Side-chain changes in a minibinder against a gammaproteobacterial STAS domain

A single histidine provides the only aromatic ring in a largely helical site on the target, a STAS domain-containing protein from Gammaproteobacteria. Around it lie leucines, alanines and isoleucines, interspersed with polar and charged residues. All structures and outcomes described here are computed predictions, and none comes from an experiment.

Target sequence: MTNRTSFSCGENLDIAHANSMHQRLQKSLQKSAVIELKADKVSKADTAGLQLLAALAIEVTRRGGHLIWKKPSDTLLTTAQQLGLSQALMLENT

Starting binder: MSKAERLVEYLRELFASMLAELEKKFEGEKLEALRELRSFLLGNENFLKQVVQEVIDKGVPEEELEKYVKEKAKVMFRIGRAFFGLDDEELNQ

Here is the predicted structure of the unmutated complex.
């Protein structure tokens, strides 16, 4: 069964919000391994926030799914590129 | 070797040690997931450099940098394994 579920990243992909994001993402993952991430408002990102998303990418792939990015902000795209994570996060540029 | 480069190698060693302990406890699909995490944590130089830079940017005394890198590594390792269903008590030190 292939349903997709939506998840809004909000403004902060950082260490301070990683635990709450993990809990919310776990609920999304229980619904589907195909997760649509709305990221148009991401204005803060650090290594912890992007690592959480990389861990998510590994797990959805193990379950046969993938991530779909909706309107990723410039902050997210730039940070992912600087960290060498664009491909691991399934963002379309490298 | 610069101070930052030395801290990156320390961070890599910390992750490698934590992964090695975890890999002893699991097999099958969980072990394969840990090996992907290993590849991510140990093979991404820019990521490791930025983790260290974030610790340096906190402005802590230079003699405490290794302590703060170690604490950050523990948090980052927990985040890296967040979706693998691992028993946190067995993984704590």
């Amino acid at each position: 069964m292939t349903n997709r579920t939506s998840f809004s990243c909000g403004e902060n992909l950082d260490i301070a919000h990683a635990n709450s994001m993990h809990q919310r993402l776990q609920k999304s993952l229980q619904k589907s391994a195909v997760i649509e991430l709305k990221a148009d408002k991401v204005s803060k990102a650090d290594t912890a926030g992007l690592q959480l998303l990389a861990a998510l990418a590994i797990e959805v792939t193990r379950r046969g799914g993938h991530l779909i990015w909706k309107k990723p902000s410039d902050t997210l795209l730039t940070t992912a590129q600087q960290l060498g994570l664009s491909q691991a996060l399934m963002l379309e540029n490298t | 070797m610069s101070k930052a480069e030395r801290l990156v190698e320390y961070l890599r060693e910390l992750f490698a040690s934590m992964l090695a302990e975890l890999e002893k406890k699991f097999e099958g699909e969980k072990l394969e997931a840990l090996r992907e995490l290993r590849s991510f944590l140990l093979g991404n130089e820019n990521f490791l450099k930025q983790v260290v830079q974030e610790v340096i940017d906190k402005g802590v005394p230079e003699e405490e940098l290794e302590k703060y890198v170690k604490e950050k590594a523990k948090v980052m390792f927990r985040i890296g394994r967040a979706f693998f269903g691992l028993d946190d008590e067995e993984l704590n030190q």

The binder has 93 residues and faces the target with its second, third and fourth helices. Each variant changes the best design so far, called the incumbent, and is compared with it.

(1) E54A shortens a glutamate in the binder's third helix that lies near the like-charged target Asp46 and hydrogen-bonds to target Thr47, including its backbone. As a result, much predicted affinity is lost, and the model cannot place the binder reliably. The hydrogen bonds, which alanine cannot make, apparently outweigh any repulsion.

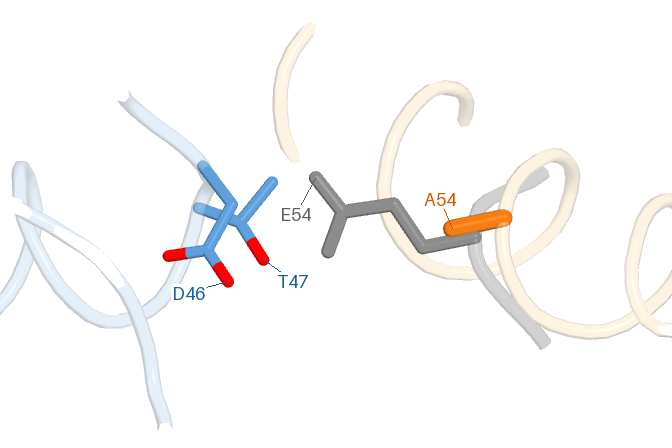
E54A on the incumbent's pose beside target Asp46 and Thr47, with the old side chain gray, the new one orange and target residues blue. Throughout, dashed lines are the polar contacts of just the one model drawn; the text goes by what most predictions agree on, which may be fewer bonds.

(2) V51E/E54D/V75L alters binder Val51 and Glu54, both on target Thr47, and binder Val75, on target Ile15. According to the structural model, binding decreases sharply, with no dependable pose. Aspartate may be too short for the hydrogen bonds, and the new glutamate adds charge near target Asp46, but the effects cannot be separated.

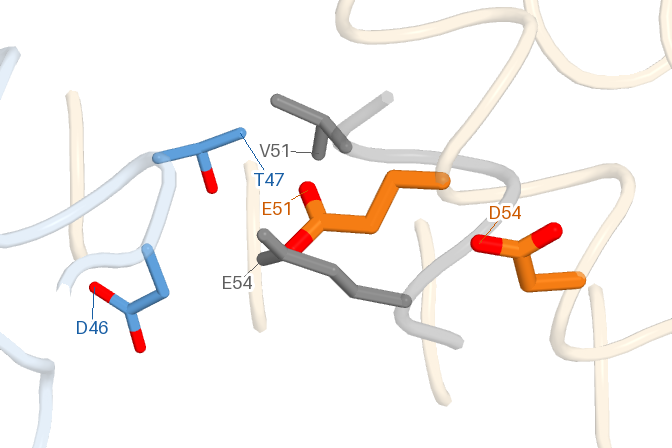
V51E and E54D, overlaid on the incumbent's pose, with target Asp46 and Thr47.

(3) A82L enlarges a residue in the binder's fourth helix that rests against target His22 and forms a backbone hydrogen bond with it. The change is expected to leave affinity essentially intact. Leucine keeps both interactions, and binder Phe84 reaches target Glu59. The position seems to have room for bulk without rewarding it.

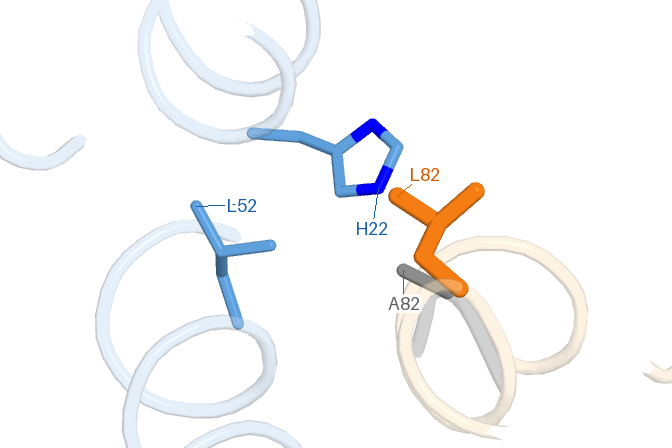
A82L with target His22 and Leu52.

(4) L41I/N44H/F47D changes binder Leu41, which grazes target Gln51; the binder's loop residue Asn44, hydrogen-bonded to the backbone of target Leu83; and binder Phe47, which covers target Thr47 and Gln51. Predicted affinity falls steeply, and no convincing complex forms. Replacing a packed ring with a charge is a plausible cause, although the other changes may contribute.

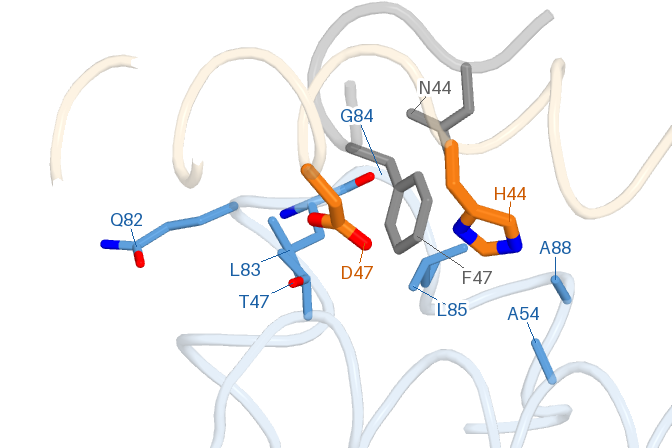
F47D and N44H on the incumbent's pose, near target Thr47, Ala54 and Leu83.

(5) I79L replaces a fourth-helix isoleucine that touches target Ala18, Ala48, Gln51 and Leu52. According to the model, binding increases, and the variant becomes the incumbent. Leucine retains only the two alanines, while binder Phe47, Lys72 and Phe83 gain target Leu85, Ile15 and Leu29, respectively. Moving the branch away from the backbone may suit the helix and let its neighbors settle.

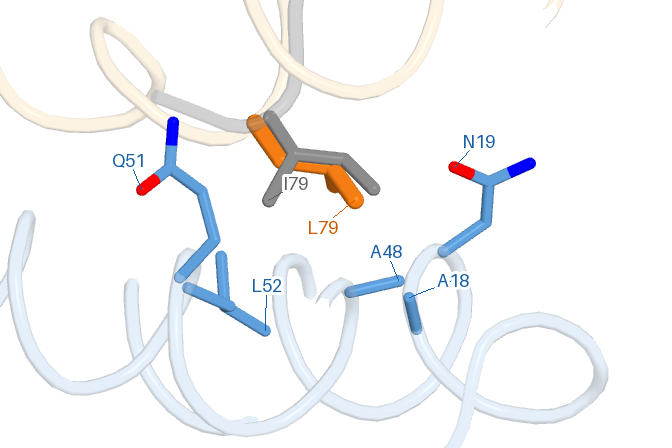
I79L among target Ala18, Ala48, Gln51 and Leu52.

(6) E29D/E36I/G80T alters binder Glu29, salt-bridged to target Arg62; binder Glu36, lying on target Ile58; and binder Gly80, at the edge of contact with target Gln51 and Ala55. The combination is expected to lower affinity. The salt bridge and Ile58 contact persist, and threonine hydrogen-bonds to Gln51 and meets Ala55. Other contacts shift, with binder Phe40, Asn46 and Leu79 each losing one, perhaps because threonine crowds a close approach.

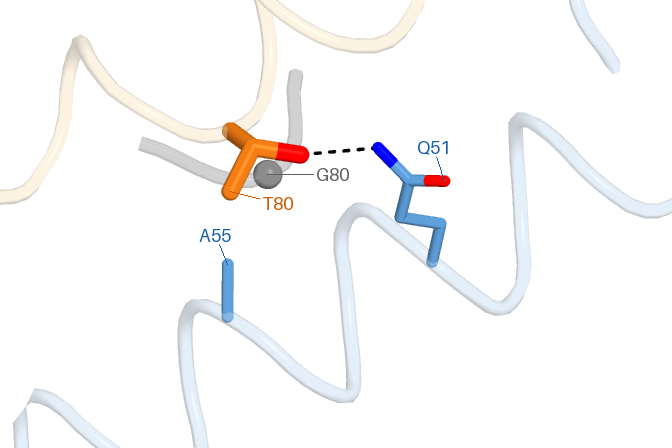
G80T with target Gln51 and Ala55.

(7) K72Q/G80R/F83Q changes binder Lys72, on target Ile15, together with Gly80 and Phe83. This phenylalanine sits among target His22, Leu25, Gln26, Leu29, Leu52, Ala55, Leu56 and Glu59. Much of the computed affinity is lost, along with any reliable pose. Glutamine is probably a poor filling for the leucine-lined pocket, and arginine may not fit where glycine stood.

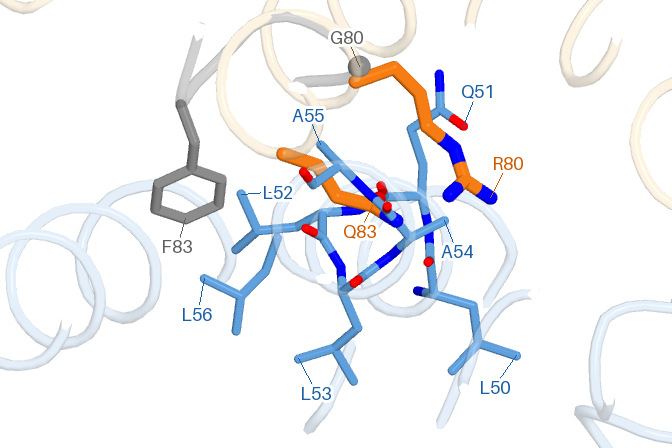
F83Q and G80R, superposed on the incumbent's pose, near target Gln51, Leu52, Ala55 and Leu56.

(8) V75F puts a ring in place of the binder valine that touches target Ile15. The structural model indicates decreased binding. Phenylalanine keeps Ile15 and adds target Ala18, while binder Lys72 leaves Ile15. The ring may be too bulky here despite its additional contact.

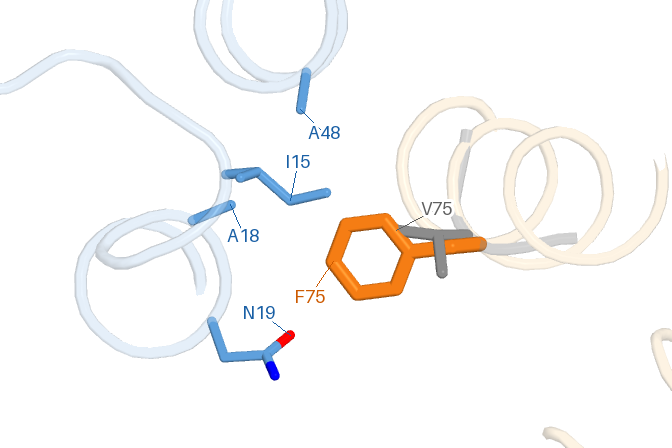
V75F with target Ile15, Ala18, Asn19 and Ala48.

(9) A82S adds a hydroxyl to the binder alanine beside target His22. This is expected to lower affinity. Serine still touches and hydrogen-bonds to the histidine, and binder Glu54 now contacts target Asp46, but binder Phe47 and Leu79 lose target Leu85 and Ala48. Serine's weaker preference for helices may be responsible.

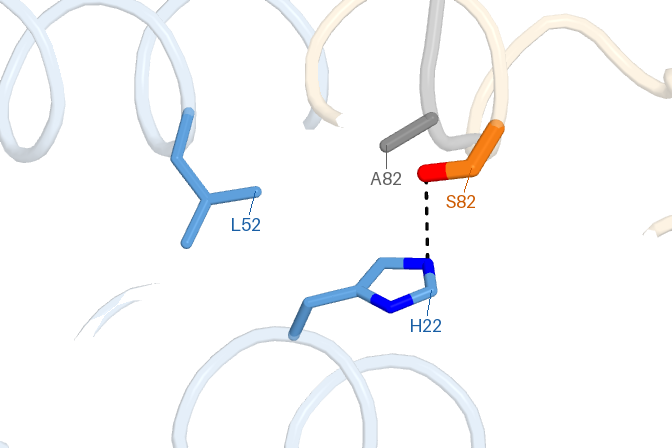
A82S with target His22 and Leu52.

(10) M76L replaces a fourth-helix methionine that lies across target Thr47, Ala48 and Gln51 and makes a backbone hydrogen bond with the last. Predicted affinity is neither appreciably gained nor lost. Leucine gives up Thr47 but keeps the rest, so another hydrophobic side chain seems adequate. Binder Phe47 and Lys72 lose target Leu85 and Ile15, suggesting that those contacts are dispensable.

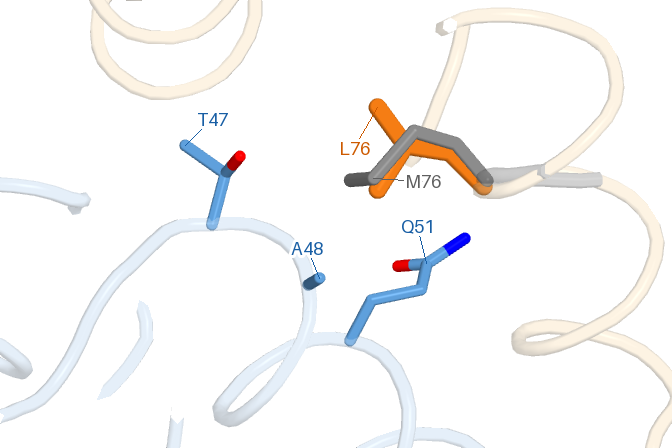
M76L with target Thr47, Ala48 and Gln51.

(11) F40V/E54T/F83H changes binder Phe40, on target Gln51, Ala54 and Leu85, as well as Glu54 at target Thr47 and Phe83 in the pocket. According to the model, binding decreases greatly and the pose becomes uncertain. Any of these could be responsible: valine covers less surface, threonine has less reach, and histidine brings polarity among leucines.

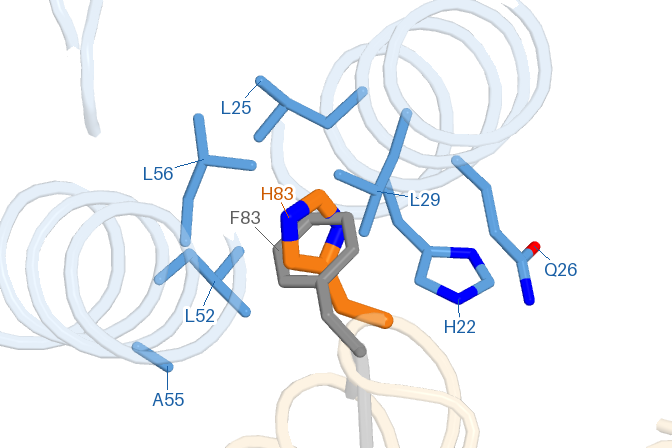
F83H with target His22, Leu25, Leu29, Leu52 and Leu56.

(12) E36G/N46Y/V51R replaces binder residues that rest on target Ile58, Leu83 and Thr47, respectively. The set is expected to lower affinity severely, and no trustworthy pose emerges. Glycine may loosen the second helix, while tyrosine and arginine may overfill the space along the third.

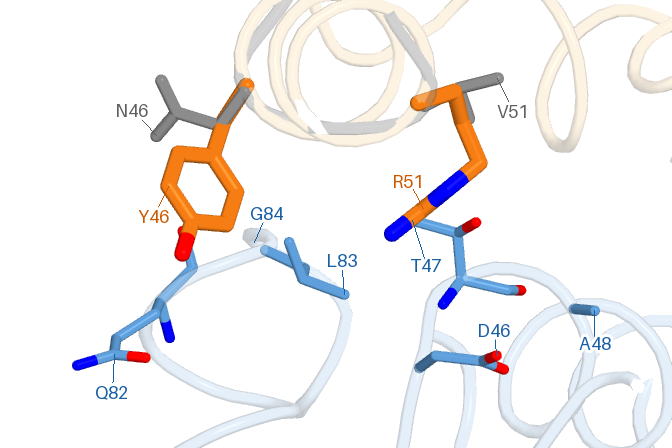
N46Y and V51R on the incumbent's pose, near target Asp46, Thr47 and Leu83.

(13) L22A/L31M/E32D alters one residue in the binder's first helix and two in its second, none in sustained contact with the target. Predicted affinity is gained, and this variant becomes the incumbent. The new residues also stay clear, but binder Leu37 now lies against target Ala54, Ala55 and Ile58. Binder Phe40 releases target Gln51 and Ala54, and binder Phe47 releases target Leu85. The second helix may have repositioned, though no individual change can be credited.

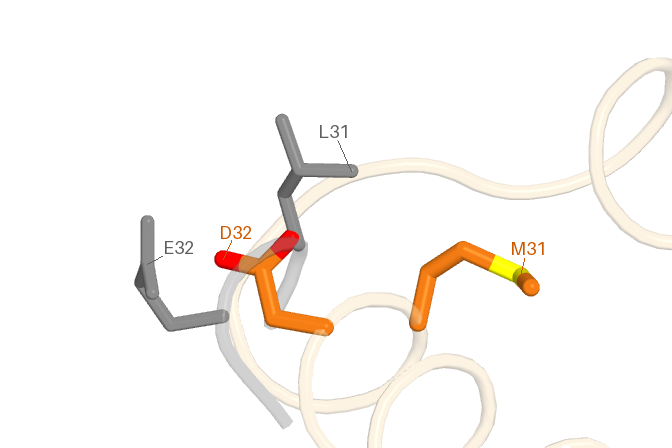
E32D and L31M, with no target residue near enough to be drawn.

(14) E13N/K58S/M76L combines changes at two binder positions away from the interface with replacement of the methionine on target Thr47, Ala48 and Gln51. Modelled binding decreases. Leucine preserves the methionine's interactions, but binder Leu37 loses its contacts while the fourth helix gains some. Since M76L alone was neutral earlier, suspicion falls on asparagine and serine, both weaker helix formers than the residues they replace.

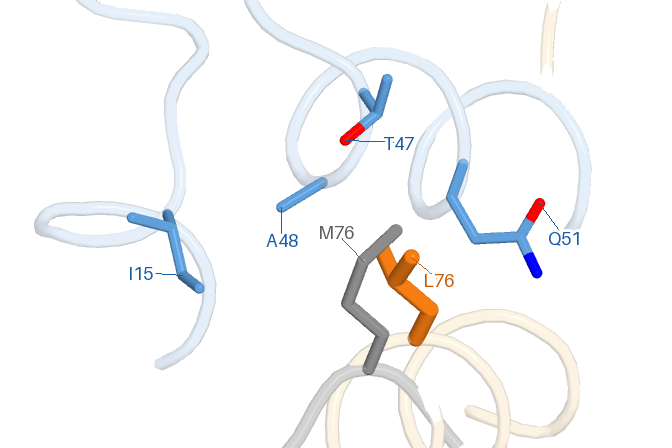
M76L with target Ile15, Thr47, Ala48 and Gln51.

(15) A16K/E45P/A82S changes two binder residues without lasting target contacts, plus Ala82, which now only brushes target His22. Affinity is expected to remain about the same. With serine, the packing and backbone hydrogen bond to His22 return. Binder Leu37 disengages, while binder Phe40 regains target Gln51 and Ala54 and binder Asn44 meets target Leu85, possibly an even trade.

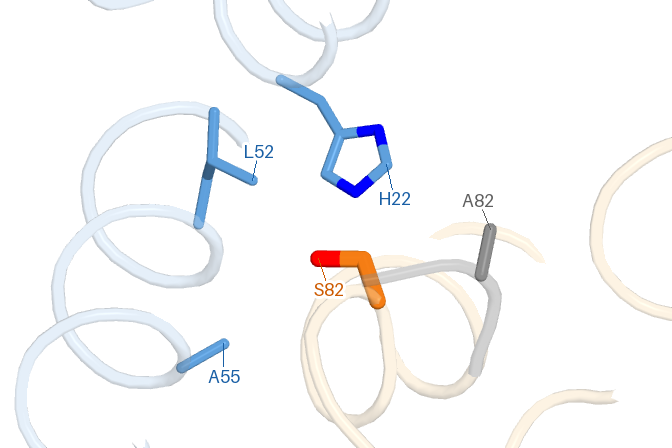
A82S with target His22, Leu52 and Ala55.

(16) E45P/Q50N/A82S repeats two of those changes and shortens binder Gln50, which touches target Thr47 and Leu83. As a result, predicted affinity is lost. Asparagine keeps Leu83 and hydrogen-bonds to target Gln82 but leaves Thr47; the binder's Leu37 and Phe40 trade contacts as before. Q50N may be the cause, although the absence of A16K also distinguishes this variant from the previous one.

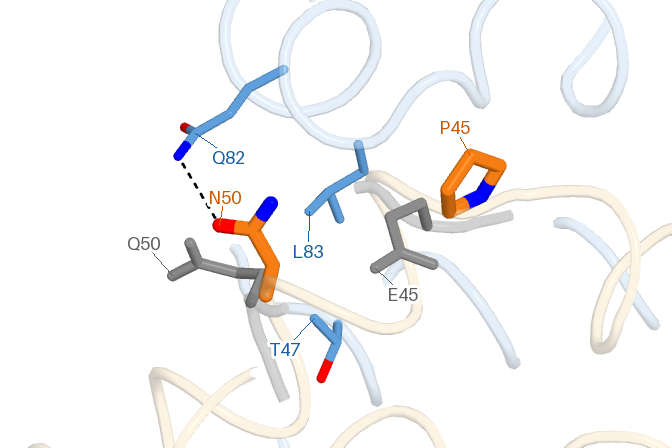
Q50N and E45P with target Thr47, Gln82 and Leu83.

(17) Q50Y/M76F/A82Q enlarges binder Gln50, on target Thr47 and Leu83; Met76, on target Thr47, Ala48 and Gln51; and Ala82, near target His22. According to the model, binding is largely unaffected. Tyrosine exchanges Thr47 for target Gln82, phenylalanine preserves the methionine's interactions, and glutamine only skims target Asn19 and His22. Binder Phe83 loses target Leu25. The changed positions appear to accommodate bulk, although opposing effects could cancel.

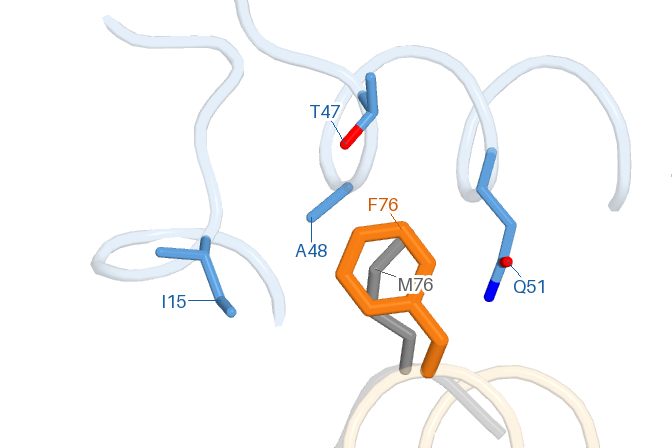
M76F with target Ile15, Thr47, Ala48 and Gln51.

(18) L37M/V51A/E54Q changes binder Leu37, on target Ala54, Ala55 and Ile58; Val51, on target Thr47; and Glu54, which touches target Asp46 and hydrogen-bonds to Thr47. The combination is expected to lower affinity. Methionine swaps Ala54 for target Gln51, and alanine still touches Thr47. Glutamine removes the like charge and keeps one hydrogen bond, but loses the bond to the Thr47 backbone. That bond may favor a carboxylate, though the change is not tested alone.

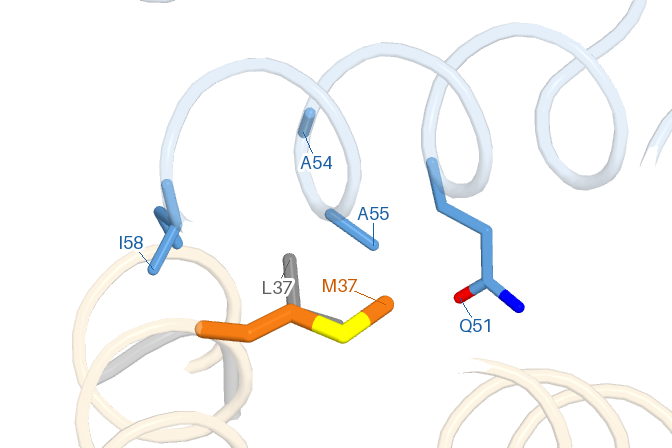
L37M with target Gln51, Ala54, Ala55 and Ile58.

The best design overall is variant 13, carrying L22A/L31M/E32D/I79L. Its interface is modelled with confidence, and its predicted binding is far better than that of the starting design.

Final binder: MSKAERLVEYLRELFASMLAEAEKKFEGEKMDALRELRSFLLGNENFLKQVVQEVIDKGVPEEELEKYVKEKAKVMFRLGRAFFGLDDEELNQ

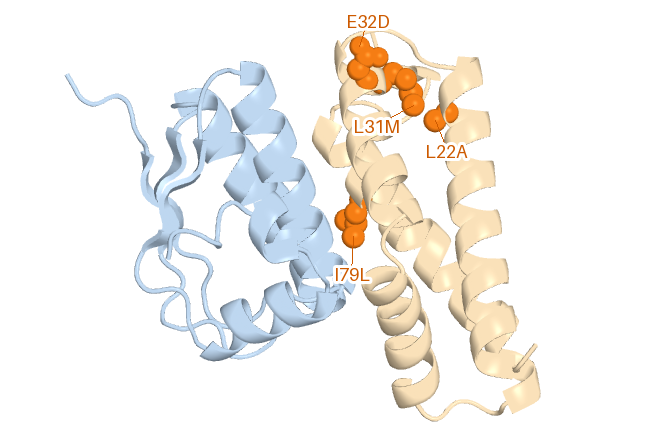
The final complex, with the target pale blue, the binder pale orange and side chains that differ from the start shown as orange spheres.

The predictions favor a binder that holds both target Thr47 and the leucine-lined pocket beside target His22. At the first, binder position 54 is best served by glutamate, despite the nearby target Asp46, with Phe47 and Val51 supplying nonpolar cover. At the second, binder Phe83 supplies a large hydrophobic ring, although its replacements were only examined alongside other changes. Leucine is preferred to isoleucine at binder position 79, and valine to phenylalanine at 75. Binder position 76 accepts several hydrophobic side chains, and 82 tolerates larger ones.

In the final model, binder Leu37 and Phe84 cover target Ala55 and Ile58, and binder Phe40 covers target Leu85 and Ala88. Polar links join binder Glu29 to target Arg62, binder Arg38 to target Gln51, and binder Asn44 to the backbone of target Leu83. The predictions argue against shortening binder Glu54 and, less directly, against polar replacements for binder Phe47 or Phe83, charge at binder position 51 and bulk at Gly80. Added contacts do not reliably improve predicted binding, and residues outside the interface can affect it in either direction.